Client: What is the target, and where does the binder sit on it?

Consultant: It is a phosphate ABC transporter substrate-binding protein from Colwelliaceae, possibly one domain of it. The site is mostly helical, with lysines alongside exposed hydrophobic side chains. All structures and outcomes here are computed predictions, and none has been measured experimentally.

Client: The target sequence is: MNKLKLLLLSSCFTAFSSQAVTVIVHPSNADALDKKAVKKIFLGKTKKFPNGDEAIPIDLKSGQLRGDFLKAVVGKSESQFKAYWSKLVFTGKGQAPRSVDSEAEIVDLISKNPNLIGYVSDGAVNDSVKSVGQF

The starting nanobody, numbered sequentially rather than by an antibody scheme, is: EVQLVESGGGVVQPGGSLRLSCAASGFTFSKRPMYWYRQAAGIERELIAAISESGSTWYVDSVKGRFTISRDNSENTMYLQMNSLRAEDTGLYYCATTEFFESDNFKDYWGQGTLVTVSS

Here is the predicted structure of the unmutated complex.
């Protein structure tokens, strides 16, 4: 193998280093949502999609994907997110997002309810849900 | 100016007890929720206990049943009674309060912390 072939292989490697968190909604939801809108929904700072329908966030209970989503989209560590919601719930100012055990469960719930918004890895997205962004 | 001053930290053996205090000034203590946070070395601060203005309490699972938060509004002082201490309870303990604004925004205020070391 010569040095030219090695350089071509190196450029292929760099194409796959993207972050793999995809935000999903029900396919009937026509809204365009940016990162700021998703953040506000997950922090309870807005309770509606732009179309006026109730927006209900669904979280994962744990895992790397959750940590990646919180950091990239919400701008909080897992500890900070827990403290944020614990204080709001404790003072009666909101209800924390429902959390579930798996990405498959997020997809299933969102496929059945147009008011839900959640996140999964790119590989978990299927035809039953709509991607609104990768972050 | 909001001021929170913690005291009562120290060195204690596993299974032992400590009582932390937080003296508060610069706000209406009786109208504000109060919090204890814990920070172990190399880890972010963790909310461990909360007490509302009416005395309702909340605890993180790792301390539930072992720690008791309380407040004395006449002394502007919050307490944390820590029983059955474990090595993993070692850390810097912060008193905090939260000021809420319109649109569900809030700002946290912190004390300087008091060190608790649990070692045999």
């Amino acid at each position: 193998m010569n040095k030219l072939k090695l350089l071509l292989l190196s450029s292929c490697f760099t194409a796959f280093s993207s972050q793999a968190v995809t935000v999903i909604v029900h396919p009937s939801n026509a809204d365009a949502l940016d990162k700021k809108a998703v953040k506000k929904i997950f922090l309870g700072k807005t309770k509606k999609f732009p179309n006026g329908d109730e927006a209900i966030p669904i979280d994962l209970k744990s895992g790397q994907l959750r940590g990646d989503f919180l950091k990239a989209v919400v701008g909080k560590s897992e500890s900070q997110f827990k403290a944020y919601w614990s204080k709001l719930v404790f003072t009666g100012k909101g209800q924390a997002p429902r959390s579930v055990d798996s990405e498959a469960e997020i997809v299933d719930l969102i496929s059945k309810n147009p008011n839900l918004i959640g996140y999964v890895s790119d590989g978990a997205v299927n035809d039953s849900v709509k991607s609104v962004g990768q972050f | 100016e909001v001021q929170l001053v913690e005291s009562g930290g120290g060195v204690v053996q596993p299974g032992g007890s400590l009582r932390l205090s937080c003296a508060a000034s610069g706000f209406t203590f009786s109208k504000r929720p109060m919090y204890w946070y814990r920070q172990a070395a190399g880890i972010e601060r963790e909310l461990i206990a909360a007490i509302s203005e009416s005395g309702s309490t909340w605890y993180v699972d790792s301390v539930k049943g072992r720690f008791t938060i309380s407040r004395d509004n006449s002394e502007n002082t919050m307490y944390l009674q820590m029983n059955s201490l474990r090595a993993e309870d070692t850390g810097l303990y912060y008193c905090a309060t939260t000021e809420f604004f319109e649109s569900d925004n809030f700002k946290d205020y912190w004390g300087q912390g008091t060190l608790v070391t649990v070692s045999s």

How do they meet?

Consultant: The binder's Tyr35, Tyr37 and Asp108 gather around target Lys87, and CDR2 covers target Phe90. Framework residues reach target Ser77, Ser79 and Ala83, while CDR3 stretches across target Tyr84, Leu88, Thr91 and Lys45. Each mutant is compared with its parent sequence, the best design up to that point.

Client: Is predicted binding worse or better with I51F/T98E?

Consultant: Far worse. In the parent sequence, Ile51 of CDR2 only grazes target Phe90, as Thr98 of CDR3 does target Lys87. The mutant has no reliable placement, so contacts cannot explain the loss or say which mutation causes it.

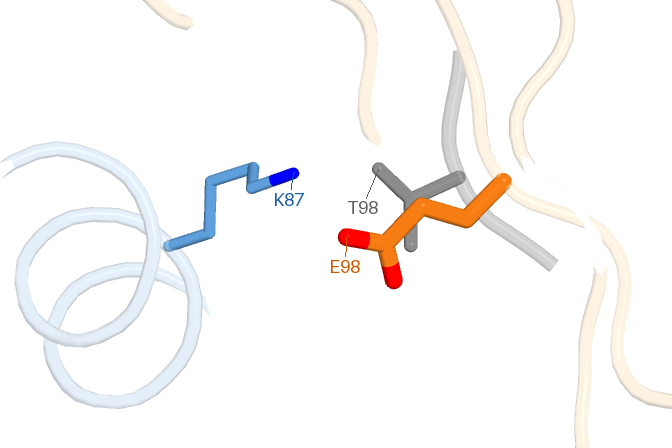
T98E near target Lys87, overlaid on the parent's pose, with the old side chain gray, the new one orange and the target's residues blue. Throughout, dashed lines are the polar contacts of just the one model drawn; the text follows the consensus of the predictions, so the two can differ.

Client: Does W58M/T98W impair modelled binding?

Consultant: Yes, severely. Binder Trp58 in CDR2 lies against target Ser86 and Phe90, and Thr98 sits at the edge of target Lys87. No dependable complex emerges for the mutant. Losing a broad ring at 58 or crowding one into 98 could each be responsible.

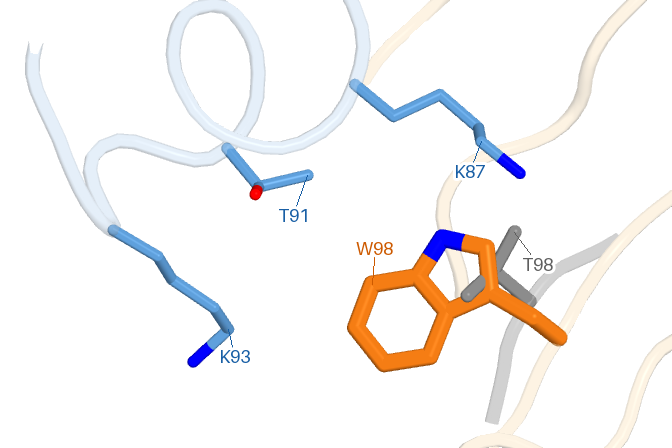
T98W overlaid on the parent's pose, with target Lys87, Thr91 and Lys93.

Client: Does Y35H/S52M bring stronger predicted binding than the parent sequence?

Consultant: No, it is expected to weaken greatly. Tyr35 of CDR1 rests against target Lys87, and Ser52 of CDR2 against target Phe90. Histidine offers a smaller, more polar ring and methionine needs more room, but the mutant's position is too uncertain to tell which matters.

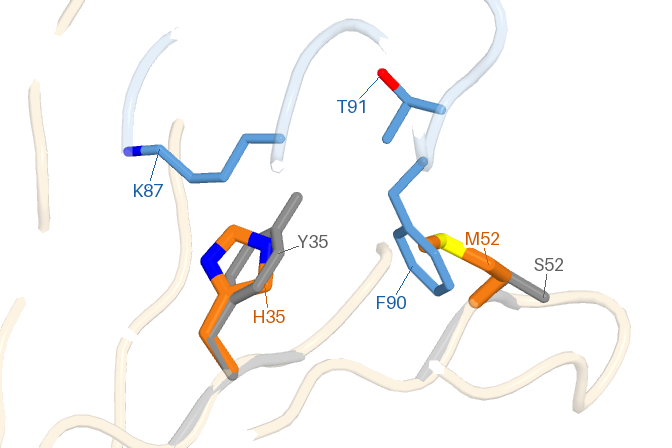
Y35H/S52M overlaid on the parent's pose, with target Lys87, Phe90 and Thr91.

Client: Is computed binding worse or better with D108L?

Consultant: Much worse. Asp108 in CDR3 forms a salt bridge with target Lys87, and with leucine the binder finds no convincing fit. Leucine is similar in size but uncharged, which suggests that the charge pairing is important.

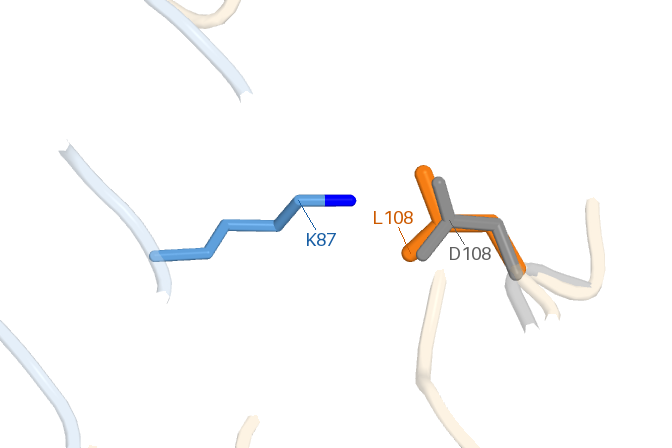
D108L overlaid on the parent's pose, beside target Lys87.

Client: Is Y35P predicted to impair binding?

Consultant: Yes, heavily, and the binder can no longer be placed with confidence. Proline removes the ring that lies along target Lys87. It also lacks a backbone amide hydrogen, so it may disturb the binder's strand as well.

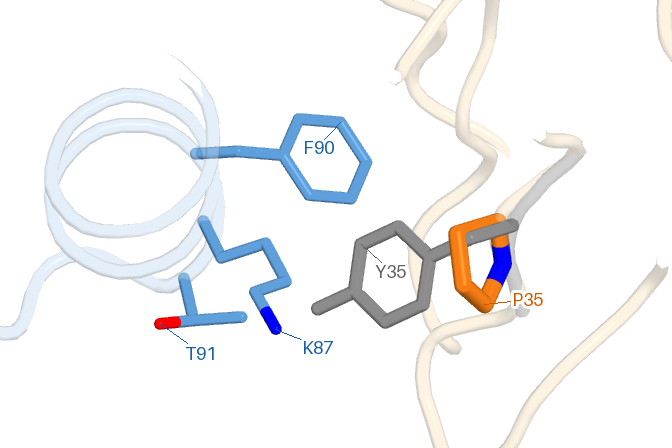
Y35P overlaid on the parent's pose, with target Lys87, Phe90 and Thr91.

Client: Does F100W/D104E strengthen modelled binding?

Consultant: Yes, stronger binding is predicted, and this mutant becomes the parent sequence. In CDR3, Phe100 leans on target Thr91 and Lys93, whereas Trp100 covers Lys87, Leu88 and Lys93. Binder residue 104 stays peripheral, brushing target Gly44 and Lys93 and trading Lys45 for Tyr84. The larger ring is a plausible source of the gain, though the paired mutations leave that open.

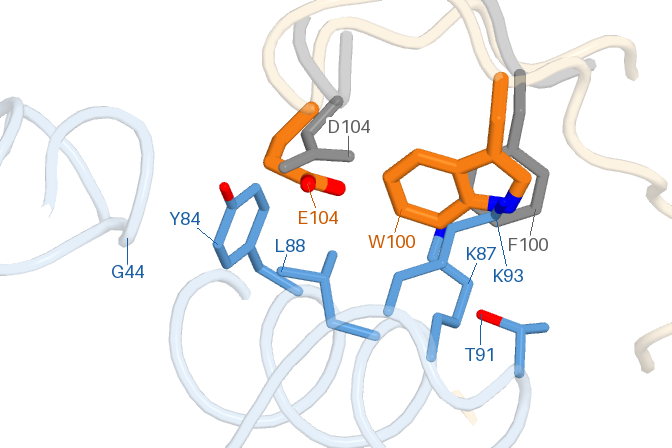
F100W/D104E with target Gly44, Tyr84, Lys87, Leu88, Thr91 and Lys93.

Client: Does F106Y/D108G impair predicted binding?

Consultant: Yes, sharply, leaving no trustworthy arrangement. In the parent sequence, Phe106 of CDR3 meets target Tyr84 and Asp108 pairs with target Lys87. Removing that acid echoes D108L, although the added hydroxyl at 106 may contribute.

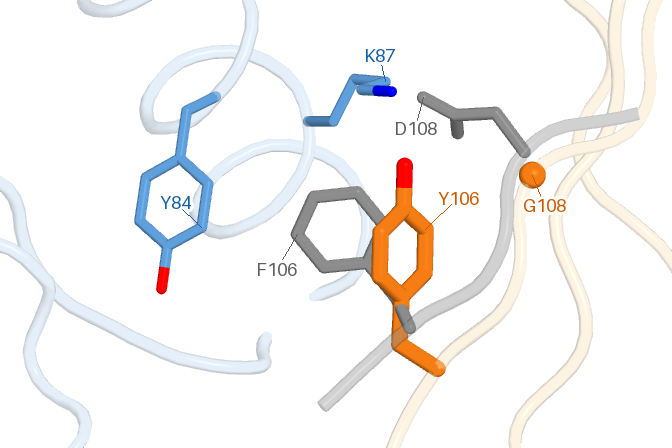
F106Y/D108G overlaid on the parent's pose, with target Tyr84 and Lys87.

Client: Does S103E give stronger computed binding than the parent sequence?

Consultant: Yes, it does, and the mutation is carried forward. Serine and glutamate at this CDR3 position both merely skim target Lys45, so direct contacts don't explain the gain. Longer-range attraction to the target's lysines is one possibility.

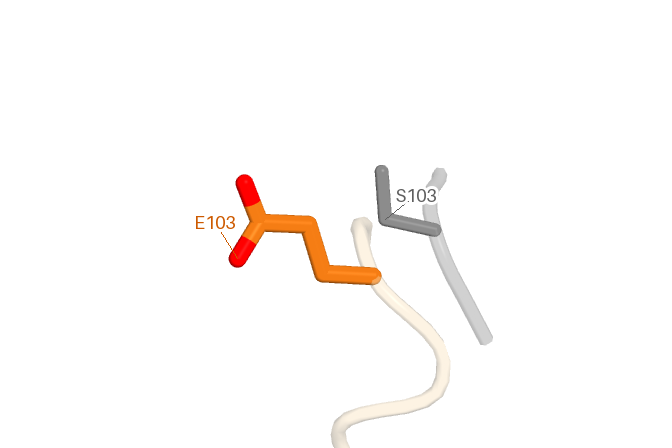
S103E, with no target residue near enough to be drawn.

Client: Is predicted binding worse or better with I51D/W100Y?

Consultant: Worse. Binder Tyr100 hydrogen-bonds to the backbone of target Lys87 and touches Thr91 and Lys93, but gives up tryptophan's packing against Lys87 and Leu88. Binder Thr98 loses the hydrogen bond it makes to Lys87 in this parent sequence, while binder Phe106 gains contact with that lysine. Binder residue 51 still hardly reaches target Phe90, yet a charge in place of isoleucine could unsettle the fold, so either mutation may be at fault.

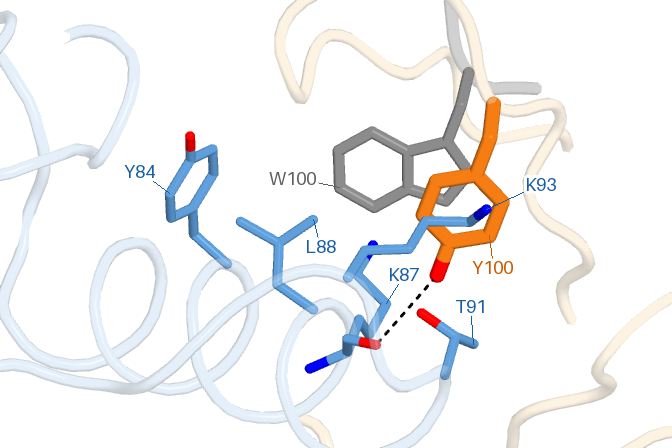
W100Y with target Tyr84, Lys87, Leu88, Thr91 and Lys93.

Client: Is T98D expected to impair binding?

Consultant: Yes, greatly. Binder Thr98 hydrogen-bonds to target Lys87, and the aspartate mutant has no credible docking. An acid beside a lysine sounds attractive, but binder Asp108 already pairs with it. A further charge may be repelled, or be costly to strip of water.

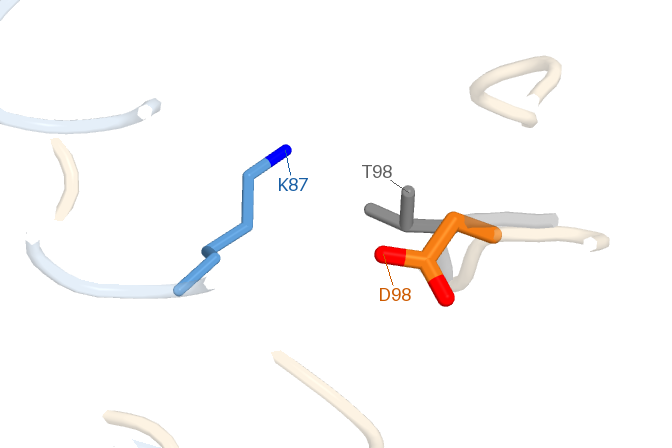
T98D overlaid on the parent's pose, beside target Lys87.

Client: Does W100S/N105G bring about stronger predicted binding?

Consultant: No, modelled binding weakens. Binder Ser100 keeps none of tryptophan's hold on target Lys87, Leu88 and Lys93. Also in CDR3, Gly105 only grazes target Lys45, where asparagine makes a hydrogen bond. Either loss could count.

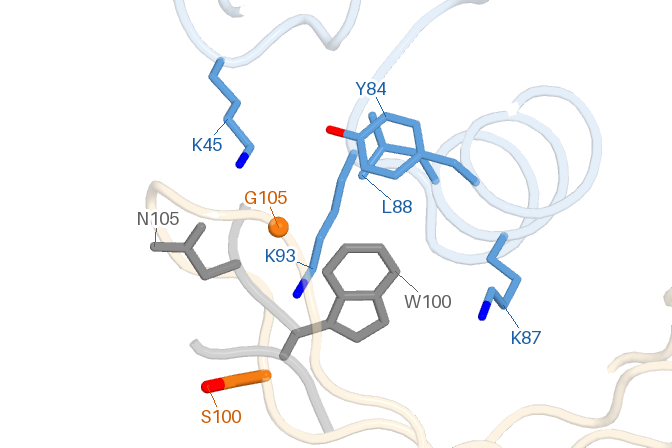
W100S/N105G with target Lys45, Tyr84, Lys87, Leu88 and Lys93.

Client: Is modelled binding worse or better with F106E?

Consultant: Far better, and this is the new parent sequence. Binder Glu106 keeps phenylalanine's contact with target Tyr84 and adds a salt bridge to target Lys76. Other contacts shift too: binder Glu103 pairs with target Lys40, binder Glu104 gains a backbone hydrogen bond with target Lys45, and framework Glu44 settles against target Ser79. Binder Trp100 leaves target Lys93, and binder Asn105 switches from target Lys45 to Lys39. An acidic loop seems to suit this cluster of lysines.

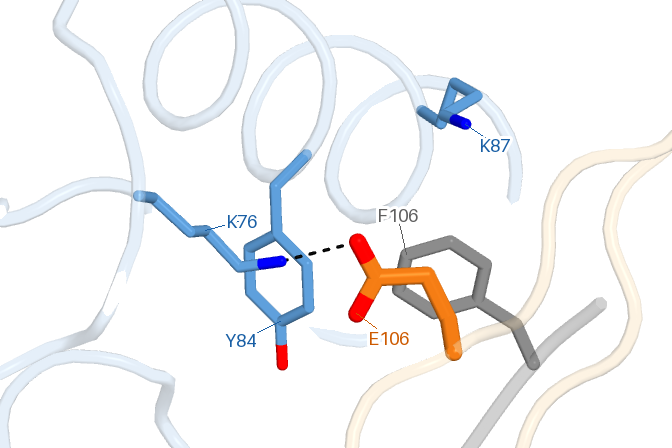
F106E with target Lys76, Tyr84 and Lys87.

Client: Does W100S alone impair predicted binding?

Consultant: Yes, by a wide margin. Binder Trp100 now lies across target Tyr84, Lys87 and Leu88, and serine makes no lasting contact. The binder's neighbouring Phe101 takes over those same residues without rescuing the result, suggesting that the patch is best filled by a large ring from position 100.

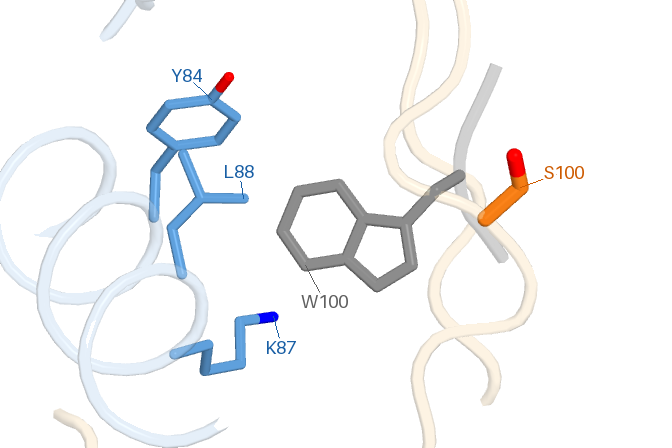
W100S with target Tyr84, Lys87 and Leu88.

Client: Does T98P/E103D strengthen computed binding?

Consultant: No, it is predicted to be much weaker. Binder Pro98 loses the hydrogen bond to target Lys87, and the shorter Asp103 gives up the salt bridge to target Lys40, only brushing Lys45. Binder Trp100 also comes off its patch, although framework Leu47 gains contact with Lys87. Proline may reshape CDR3, but its effect cannot be separated from the shortened acid's.

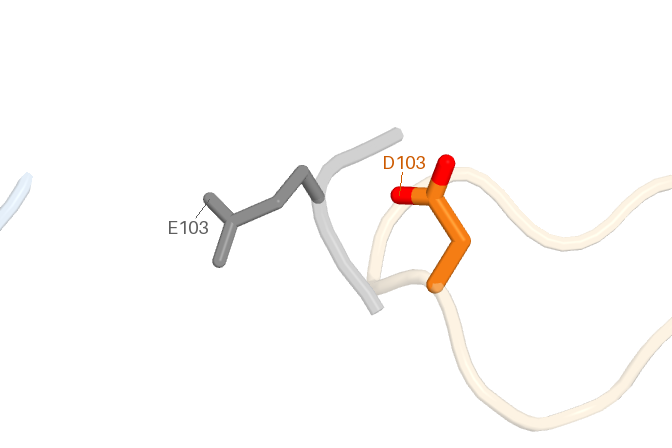
E103D with the parent binder overlaid on the mutant's pose, and no target residue near enough to be drawn.

Client: Is predicted binding worse or better with N105E?

Consultant: Neither; it is about unchanged, so the parent sequence stays. Binder Asn105 hydrogen-bonds to target Lys39, while glutamate forms salt bridges with Lys39 and Lys76. Perhaps these add little because they compete with water and the loop is already strongly acidic.

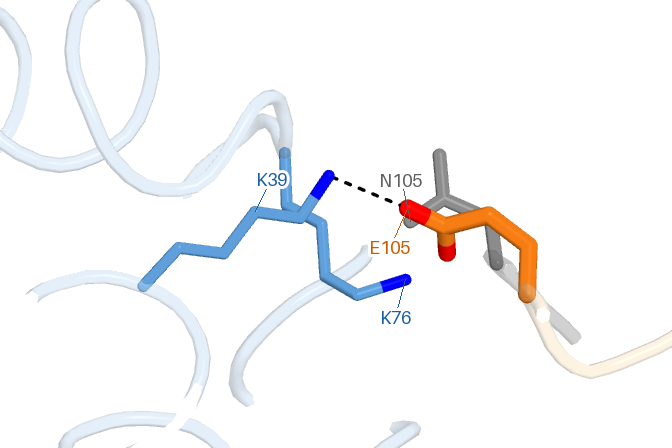
N105E with target Lys39 and Lys76.

Client: Does Y35P/I51L impair modelled binding?

Consultant: Yes, drastically, and no reliable complex remains. Binder Tyr35 supports target Lys87 in the parent sequence, while Ile51 scarcely meets target Phe90. Y35P alone is very damaging in the starting sequence, so proline is probably sufficient here, and little can be said about leucine.

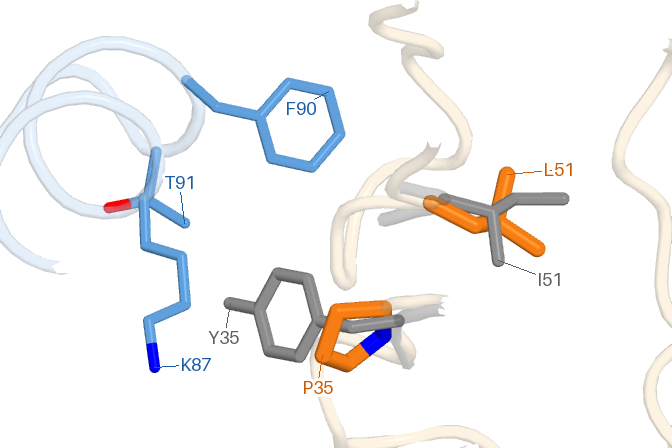
Y35P/I51L overlaid on the parent's pose, with target Lys87, Phe90 and Thr91.

Client: Does A50W bring stronger predicted binding than the parent sequence?

Consultant: No, far weaker binding is expected. Ala50 in CDR2 sits directly against target Phe90, and the mutant cannot be positioned with any certainty. The small methyl group probably leaves room for the target's ring, which tryptophan would crowd out.

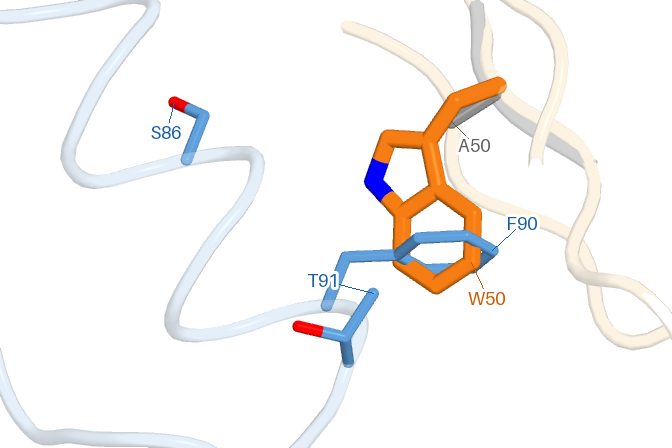
A50W overlaid on the parent's pose, with target Ser86, Phe90 and Thr91.

Client: Is computed binding worse or better with N105F?

Consultant: Neither; it roughly matches the parent sequence, which is kept. Binder Phe105 swaps the hydrogen bond to target Lys39 for packing against Lys39, Lys40, Leu43 and Lys45. Binder Glu102 gains a backbone hydrogen bond with target Lys45, but Trp100 loses its packing against target Lys87 and Glu103 its bridge to target Lys40. The gains and losses may cancel.

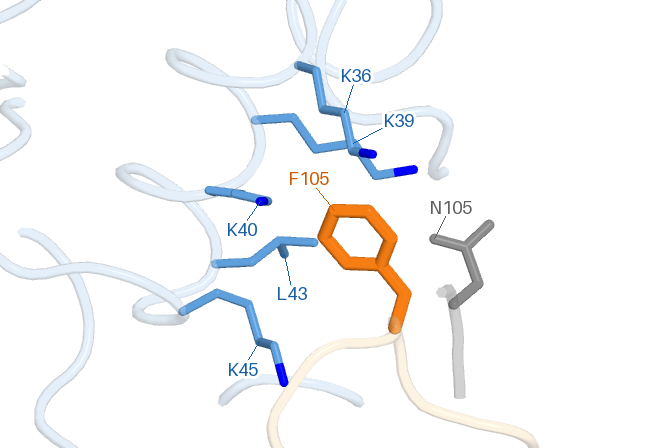
N105F with target Lys36, Lys39, Lys40, Leu43 and Lys45.

Client: Which design ranks best overall?

Consultant: The one carrying F100W/S103E/D104E/F106E. It is predicted to bind far better than the start, with a confidently modelled interface.

Its sequence is: EVQLVESGGGVVQPGGSLRLSCAASGFTFSKRPMYWYRQAAGIERELIAAISESGSTWYVDSVKGRFTISRDNSENTMYLQMNSLRAEDTGLYYCATTEWFEEENEKDYWGQGTLVTVSS

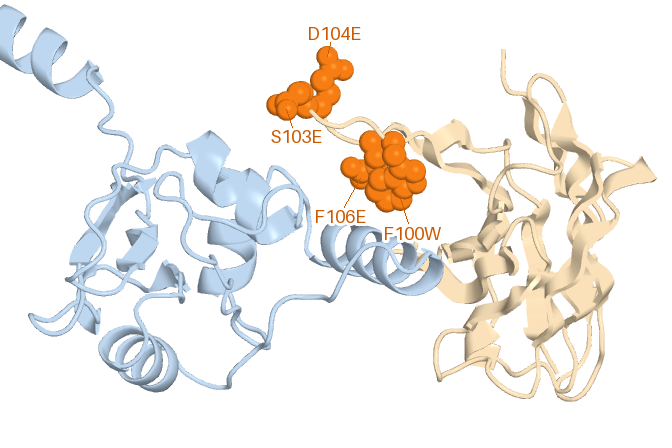
The whole final complex, with the target pale blue, the binder pale orange and the side chains that differ from the start as orange spheres.

Client: What does this target want from a binder?

Consultant: The predictions favor a close fit around target Lys87, with binder Tyr35 along its side chain, hydrogen bonds from Tyr37 and Thr98, and a salt bridge from Asp108. Beside that, they favor tryptophan at binder position 100, spanning target Tyr84, Lys87 and Leu88. Target Phe90 appears to want a small residue at binder position 50, with Ser52 and Trp58 alongside.

Toward target Lys40 and Lys76, the predictions favor glutamate at binder positions 103 and 106. Binder position 105 is tolerant, with asparagine, glutamate and phenylalanine faring about equally.

In the binder, they argue against proline at 35, bulk at 50, a small side chain at 100 and loss of the acid at 108. Every mutant replacing Thr98 also fares badly, though only aspartate is tried alone. Negative charge is therefore favored at particular CDR3 positions, and a nearby target lysine is not enough reason to add it.